The starting design is a 64-residue minibinder that lays two of its helices against a small ubiquitin-related modifier (SUMO) from Lophotrochozoa. All structures and binding outcomes here come from a predictive model, and none has been measured in an experiment.

Target sequence: MSEEHKKDEKKDSEHINLKVSGQDGSVVLFKIKRHTPLRKLMQAYIDRTGAKKEQLRFRFDGSVINEDDTPAGLDMEDGDAIDAFQAQTGGGSN

Starting design: MSALEILEDLLFIIMRKGGAIPRDIIVEFARFYRDLKRGGMSEEEFDRRYERVFDRVIDAAENQ

The two are predicted to dock like this:
Amino acid sequence: MSEEHKKDEKKDSEHINLKVSGQDGSVVLFKIKRHTPLRKLMQAYIDRTGAKKEQLRFRFDGSVINEDDTPAGLDMEDGDAIDAFQAQTGGGSN
Amino acid sequence: MSALEILEDLLFIIMRKGGAIPRDIIVEFARFYRDLKRGGMSEEEFDRRYERVFDRVIDAAENQ
Repeated sequence: MSEEHKKDEKKDSEHINLKVSGQDGSVVLFKIKRHTPLRKLMQAYIDRTGAKKEQLRFRFDGSVINEDDTPAGLDMEDGDAIDAFQAQTGGGSN
Repeated sequence: MSALEILEDLLFIIMRKGGAIPRDIIVEFARFYRDLKRGGMSEEEFDRRYERVFDRVIDAAENQ
């Protein structure tokens, strides 16, 4: 009657390659497991670029990524790209 | 995506975090980088070592 909601789940240990593209044209490459929380990738990008975590947003396929999302949960595939952009709007002084 | 390019991005993170990275993680990375450049590392070995070093580097606190 009710069918299984469970998907084929035997891919949880696979690593996938992801790239993160910044507004400045930077591209940073990562390899993570499909079930690794994306907060680790976000932190790695921040550490790679020196950006402020509070000032960045990350998007995949047009949607904002939350820290607890995983590549598997968002159906990311090998070679997919994440966009990083600054949420802060600020006028520079001088 | 090249295994070397991926590891070099991790190297840059290590350099940027500087003194926040424990010495044992730095040593482990240096051995991993050396072994990768020597050749002969399987993809499975790369993935296992990369994941371990990546996790340790990212989990290392910046302001400990």

From binder helix 1, E5 and I6 rest on target L29, while D9 hydrogen-bonds to the L29 backbone and pairs with target R48. Binder F12, I13, R16 and K17 gather around the end of the target's helix. From helix 3, binder F54 sits between that helix and the neighbouring strand, with I58 alongside, and several acidic side chains meet target K31, K33 and K40. This design is the first working design, and each variant is built on and compared with the best one so far.

On this prediction, I6→F/D9→Y/D59→Y would make binding much weaker. The model cannot place the variant with confidence, so its new contacts are unknown. Two tyrosines replace acids that paired with target R48 and K40, and a ring crowds in where I6 touched target L29. Lost charge or added bulk could be responsible.

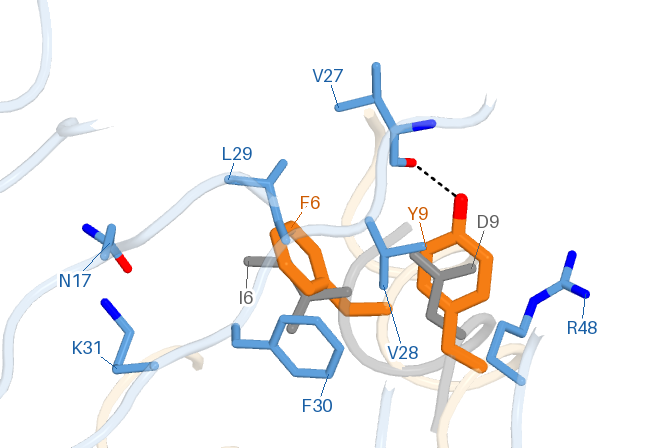
D9→Y and I6→F near target V28, L29 and R48, with old side chains in gray, new ones in orange and target residues in blue. In every panel, a dashed line is a polar contact in that particular model; the discussion ignores those that don't recur across predictions.

Note re Y50→E/F54→Y: predicted affinity drops sharply, and no reliable binding pose emerges. Binder Y50 lay against target K31, and F54 against target F30, I32, K40 and A44. Glutamate gives up a broad packing surface, while tyrosine brings a hydroxyl to a largely nonpolar site. Either could be costly.

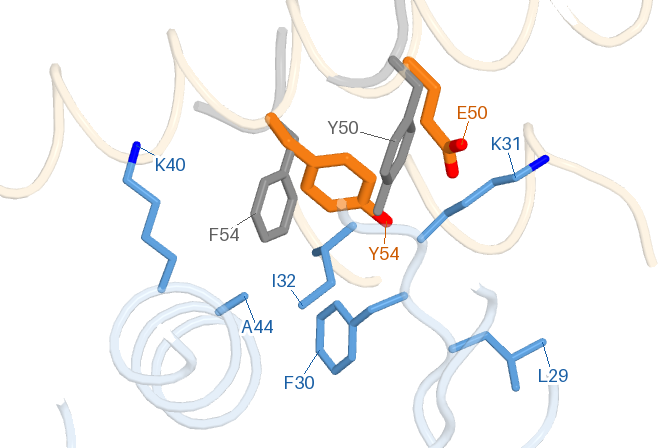
F54→Y and Y50→E, laid onto the working design's pose, with target F30, K31, I32 and A44.

The predicted effect of I13→E/E51→D on target engagement is a large reduction, again without a dependable pose. Binder I13 packed against target A44, D47 and R48, so glutamate would put a charge into that packing, close to another acid. Aspartate at 51 keeps the charge that paired with target K33 but shortens its reach.

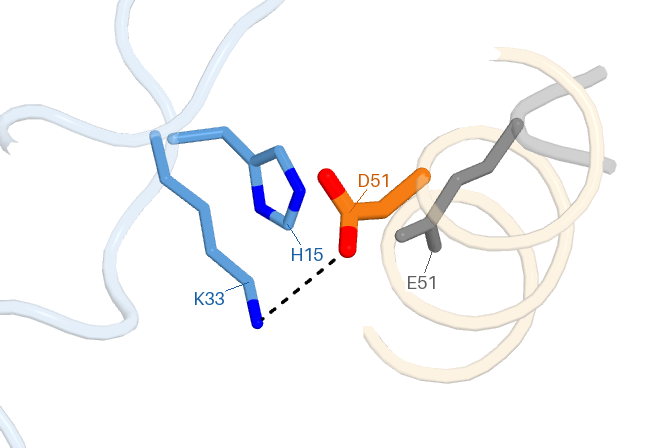
E51→D beside target H15 and K33.

Within the binder, the D9→E/F12→R/D59→E change leaves expected affinity about the same. E9 keeps the salt bridge to target R48, though not the backbone hydrogen bond. R12 still lies along R48 despite their like charges, and E59 no longer holds target K40. Position 12 apparently does not need a ring, and the salt bridge from 59 looks dispensable.

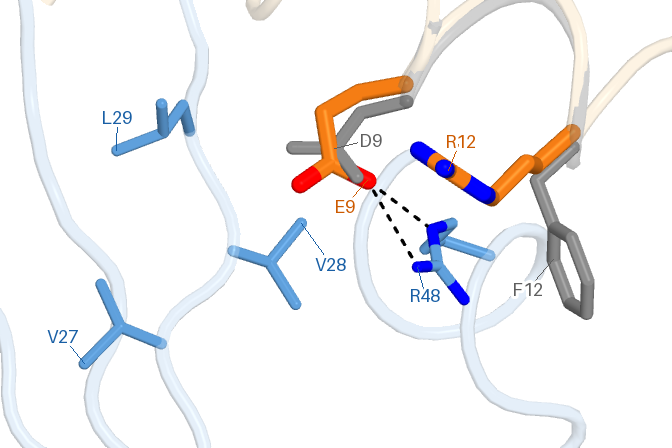
D9→E and F12→R with target V28, L29 and R48.

By this prediction, I6→T/F12→L/D47→W would weaken binding greatly. The complex is too uncertain to read contacts from. Threonine makes the side chain facing target L29 more polar, leucine replaces the ring on target R48, and tryptophan removes binder D47's salt bridge to target K31 while adding much bulk. Their shares cannot be separated.

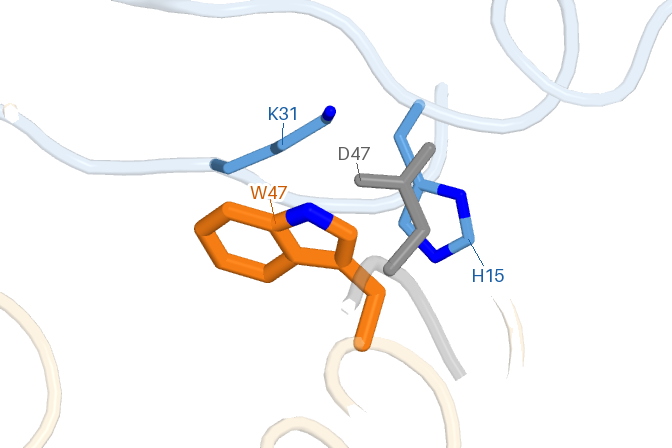
D47→W on the binder, next to target H15 and K31.

Note re F12→H/E43→S: computed affinity stays roughly as it is. H12 lies against target R48 as phenylalanine did, and adds a hydrogen bond to it. Binder E43 only grazed target K31, so serine has little to lose. The extra hydrogen bond brings no evident net benefit.

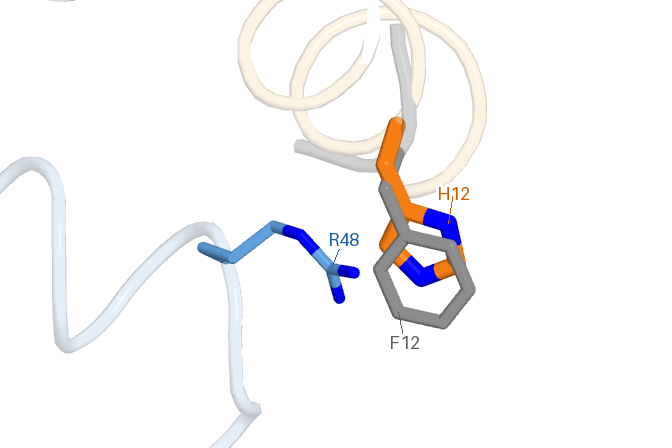
F12→H beside target R48.

With F12→Q/D47→N/I58→L, modelled target engagement is comparable to the working design's. Q12 still rests on target R48. Binder N47 stays against target H15 and K31, exchanging the salt bridge for a hydrogen bond. L58 keeps target K40 and A44 but leaves Q43, and binder D59 loses its pairing with K40. A small, neutral polar group seems adequate at binder position 47.

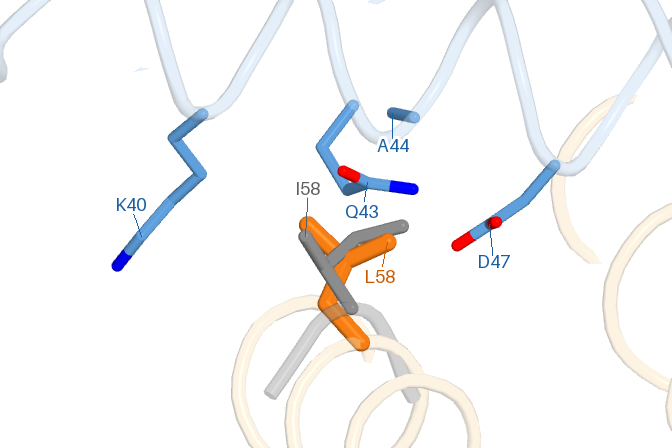
I58→L with target K40, Q43 and A44.

In the binder, the F54→W/D59→Y change decreases predicted affinity. W54 keeps target I32, K40 and A44 and reaches L41, but loses F30. Y59 makes no lasting contact. Since earlier variants gave up the salt bridge from 59 at little cost, the fit of the larger ring at 54 is the likelier problem.

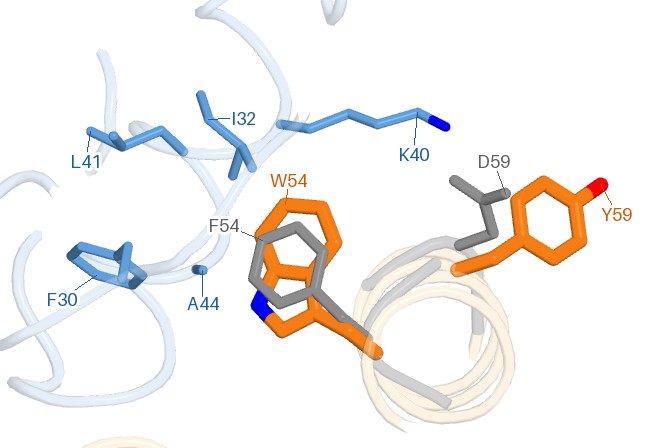
F54→W and D59→Y among target F30, I32, K40, L41 and A44.

On this prediction, I6→V/F12→M/F54→T would make binding far weaker, with no trustworthy placement on the target. Valine shortens the side chain at target L29, and methionine replaces the ring at target R48. Threonine is probably too small and polar to fill the space F54 occupied between strand and helix, though it is not tested alone.

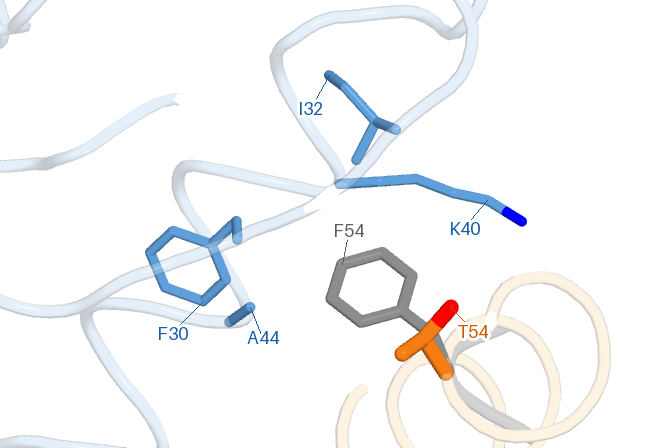
F54→T, superimposed on the working design's pose, with target F30, I32, K40 and A44.

Note re D9→Y/F12→M: expected affinity falls steeply. Y9 touches target V28 and L29 but has neither the backbone hydrogen bond nor the salt bridge to target R48. M12 keeps contact with R48, and binder I13 trades target D47 for F30. As position 12 has accepted varied side chains, the missing acid at 9 is the more plausible cause.

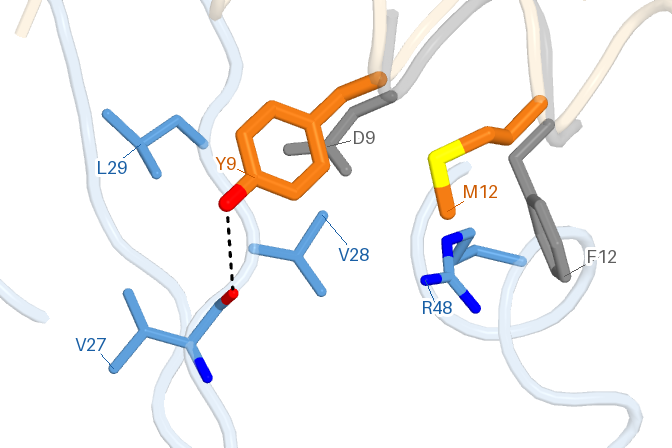
D9→Y and F12→M against target V28, L29 and R48.

Predicted target engagement with I13→R/F46→I is greatly reduced, and the model settles on no convincing pose. Arginine would put a long, charged side chain where binder I13 packed, next to the positive target R48. Isoleucine removes the ring that binder F46 laid against target K31. Both plausibly disturb nonpolar packing.

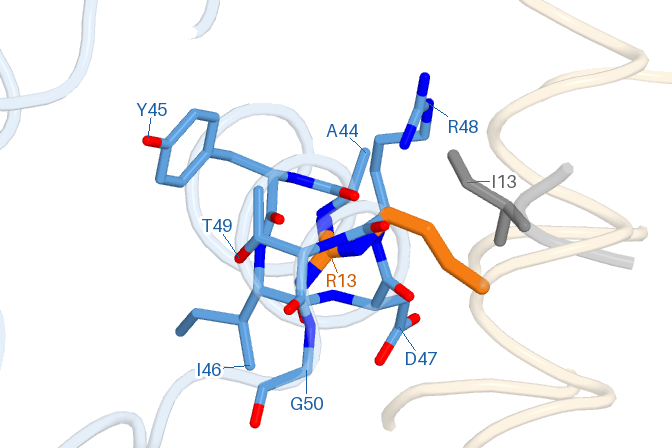
I13→R, overlaid on the working design's pose, near target A44, D47 and R48.

Within the binder, the M1→E/E51→K/F54→Y change sharply lowers computed affinity and leaves the pose unresolved. Binder M1 had no stable contact to lose. Lysine at 51 turns an attraction to target K33 into a likely repulsion, and Y54 again brings a hydroxyl to the nonpolar site by target F30 and A44.

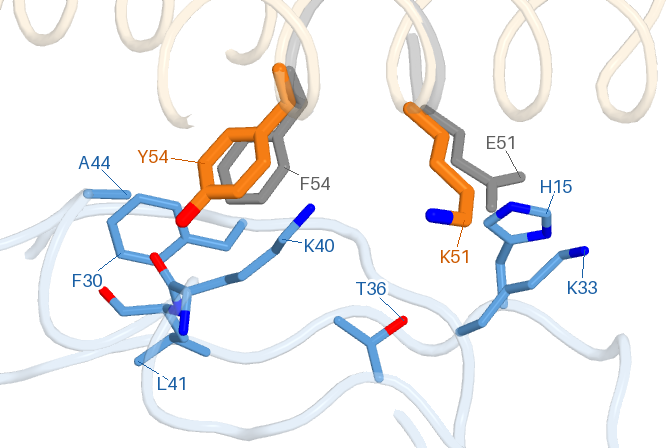
F54→Y and E51→K, placed on the working design's pose, with target H15, F30, K33 and A44.

According to the prediction, R16→K/E51→D would make binding weaker. Binder R16 hydrogen-bonded to the backbone of target D47 and R48, whereas K16 only brushes that stretch. D51 keeps the salt bridge to target K33 but loses the hydrogen bond to target H15. Arginine's broad guanidinium group may suit the backbone carbonyls at the helix end better than lysine's single amine.

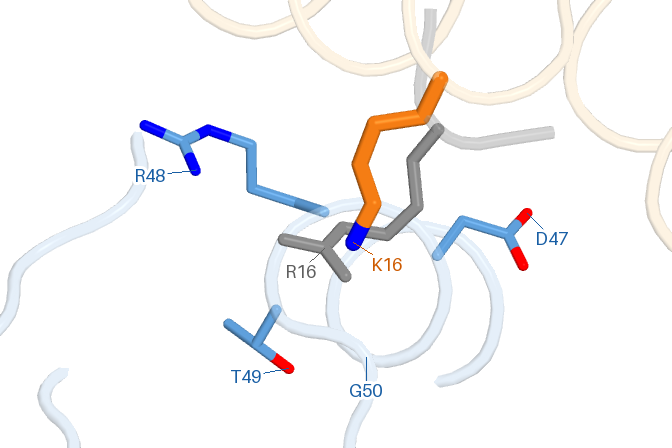
R16→K near target D47, R48, T49 and G50.

Note re I13→V/D47→Y: predicted affinity is much lower. V13 still touches target D47 and R48 but no longer reaches A44. Binder Y47 lies against target H15 and K31 without a salt bridge. Asparagine was tolerated there, so lost charge alone is an unlikely explanation. Thinner packing at 13 may matter, as may the bulk and missing hydrogen bond at 47.

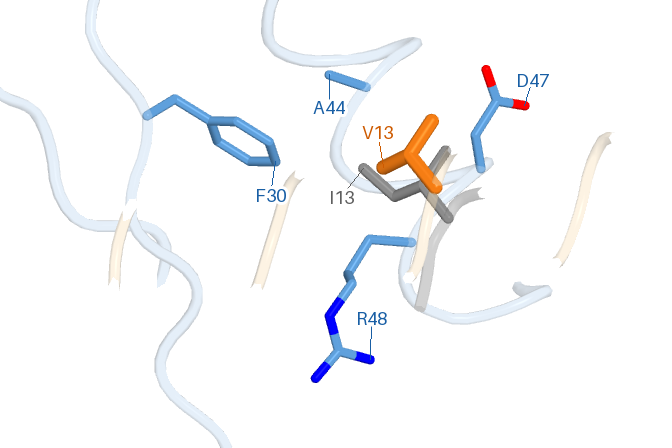
I13→V with target F30, A44, D47 and R48.

For A3→L/A61→I, modelled target engagement is improved. Neither alanine had a lasting contact. Now I61 packs against target D47 and L3 lightly touches target K31, while binder M1 gains contact with target L18 and binder I6 with target F30. The larger nonpolar side chains seem to extend the interface at its edges, though neither can be credited alone. This variant becomes the working design.

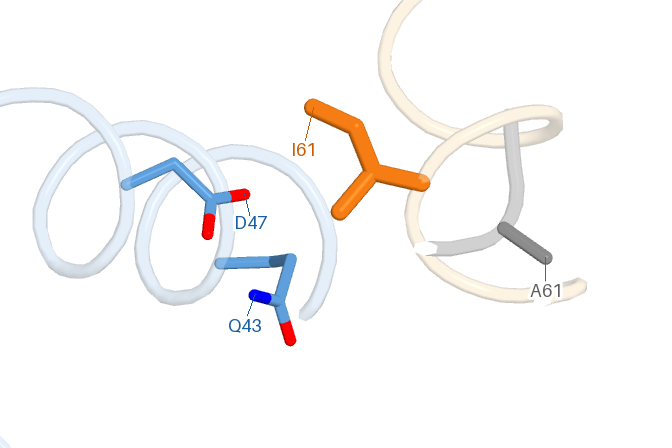
A61→I beside target Q43 and D47.

On this new background, the binder's F12→D/Y50→Q change greatly decreases expected affinity, and the pose becomes uncertain. Aspartate may be too short to lie along target R48, and glutamine removes the ring that covered target K31. The earlier variant lacking Y50 also fared badly, which suggests that this ring matters without proving it.

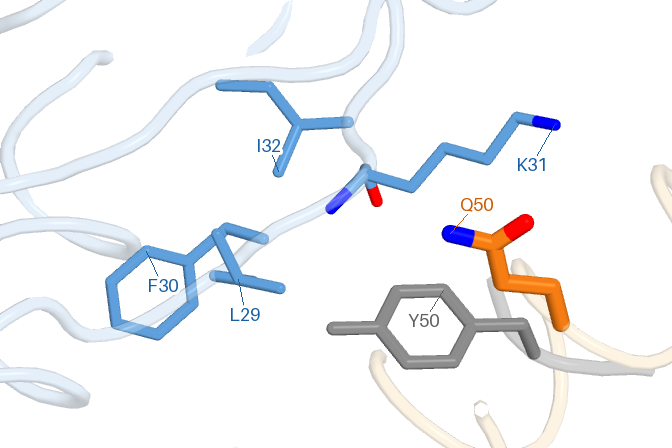
Y50→Q, laid over the working design's pose, with target L29, F30, K31 and I32.

On this prediction, D9→E/F12→R/E51→D would make binding little different. E9 keeps both the salt bridge to target R48 and the hydrogen bond to the L29 backbone, R12 lies beside R48, and D51 pairs with target K33. Elsewhere, binder K17 loses its salt bridge to target D47, binder D47 its packing on target K31, and binder F54 its contact with target F30. Aspartate at 51 evidently can be tolerated, which points toward its partner mutations in the earlier losses.

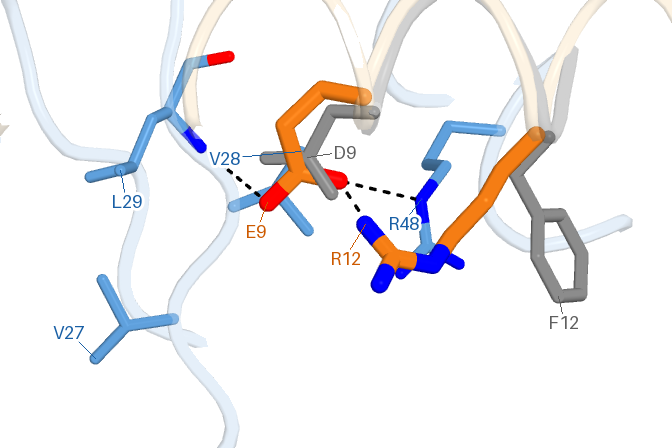
D9→E and F12→R near target V28, L29 and R48.

Note re L7→A/F12→E/E51→D: predicted affinity improves. Binder position 7 has no stable target contact before or after. E12 lies against target R48, where a negative charge should be welcome, although no salt bridge is seen. D51 touches target H15 and K33 and keeps the salt bridge to K33. Binder R16 gains a hydrogen bond to the R48 backbone, at the price of nearby like charges, and binder K17 loses its salt bridge to target D47. The contacts do not clearly explain the gain. All three mutations are carried forward.

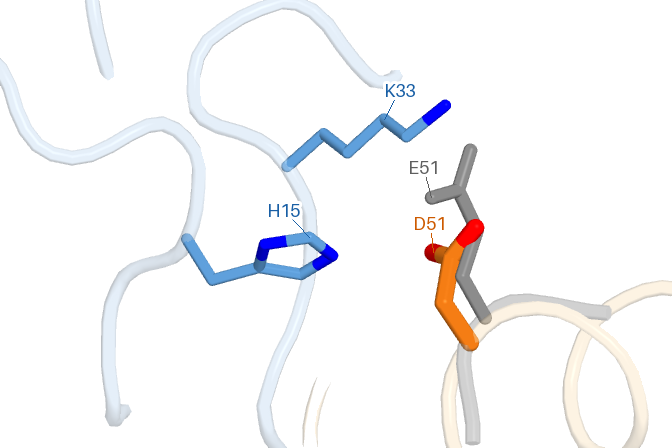
E51→D with target H15 and K33.

That variant is the best design overall. It carries A3→L/L7→A/F12→E/E51→D/A61→I, is predicted to bind better than the starting design, and has a confidently modelled interface.

Final design: MSLLEIAEDLLEIIMRKGGAIPRDIIVEFARFYRDLKRGGMSEEEFDRRYDRVFDRVIDAIENQ

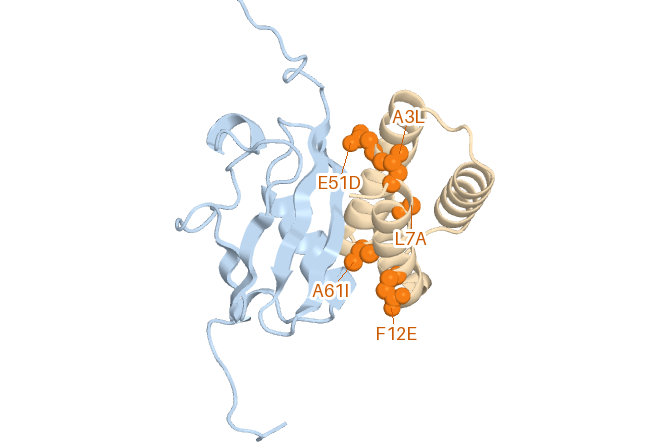
The whole final complex, with the target in pale blue, the binder in pale orange and the side chains that differ from the start as orange spheres.

The predictions favor a binder that packs nonpolar side chains between the target's strand and helix and surrounds them with acids facing its lysines and arginines. Because mutations always came in groups, the preferences at single positions are inferences. The packing appears to rest on binder F54 against target F30, I32 and A44, I13 against target A44, D47 and R48, I6 on the strand at target L29, and the rings of F46 and Y50 over target K31. Every variant that changed one of these was predicted to bind worse.

Among the polar positions, the predictions favor aspartate or glutamate at binder 9 for target R48, an acid at 51 for target K33, a small aspartate or asparagine at 47 for target K31, and arginine at 16 for the backbone at the helix end. Binder positions 12, 43, 58 and 59 allow some variation, with glutamate at 12 in the best design, and leucine at 3 together with isoleucine at 61 appears to add useful contact at the edges. The changes to avoid are resizing or adding polarity to F54, shortening or charging I13, removing the ring at 50, placing bulky aromatics at 9 or 47, and pointing a positive charge at target K33.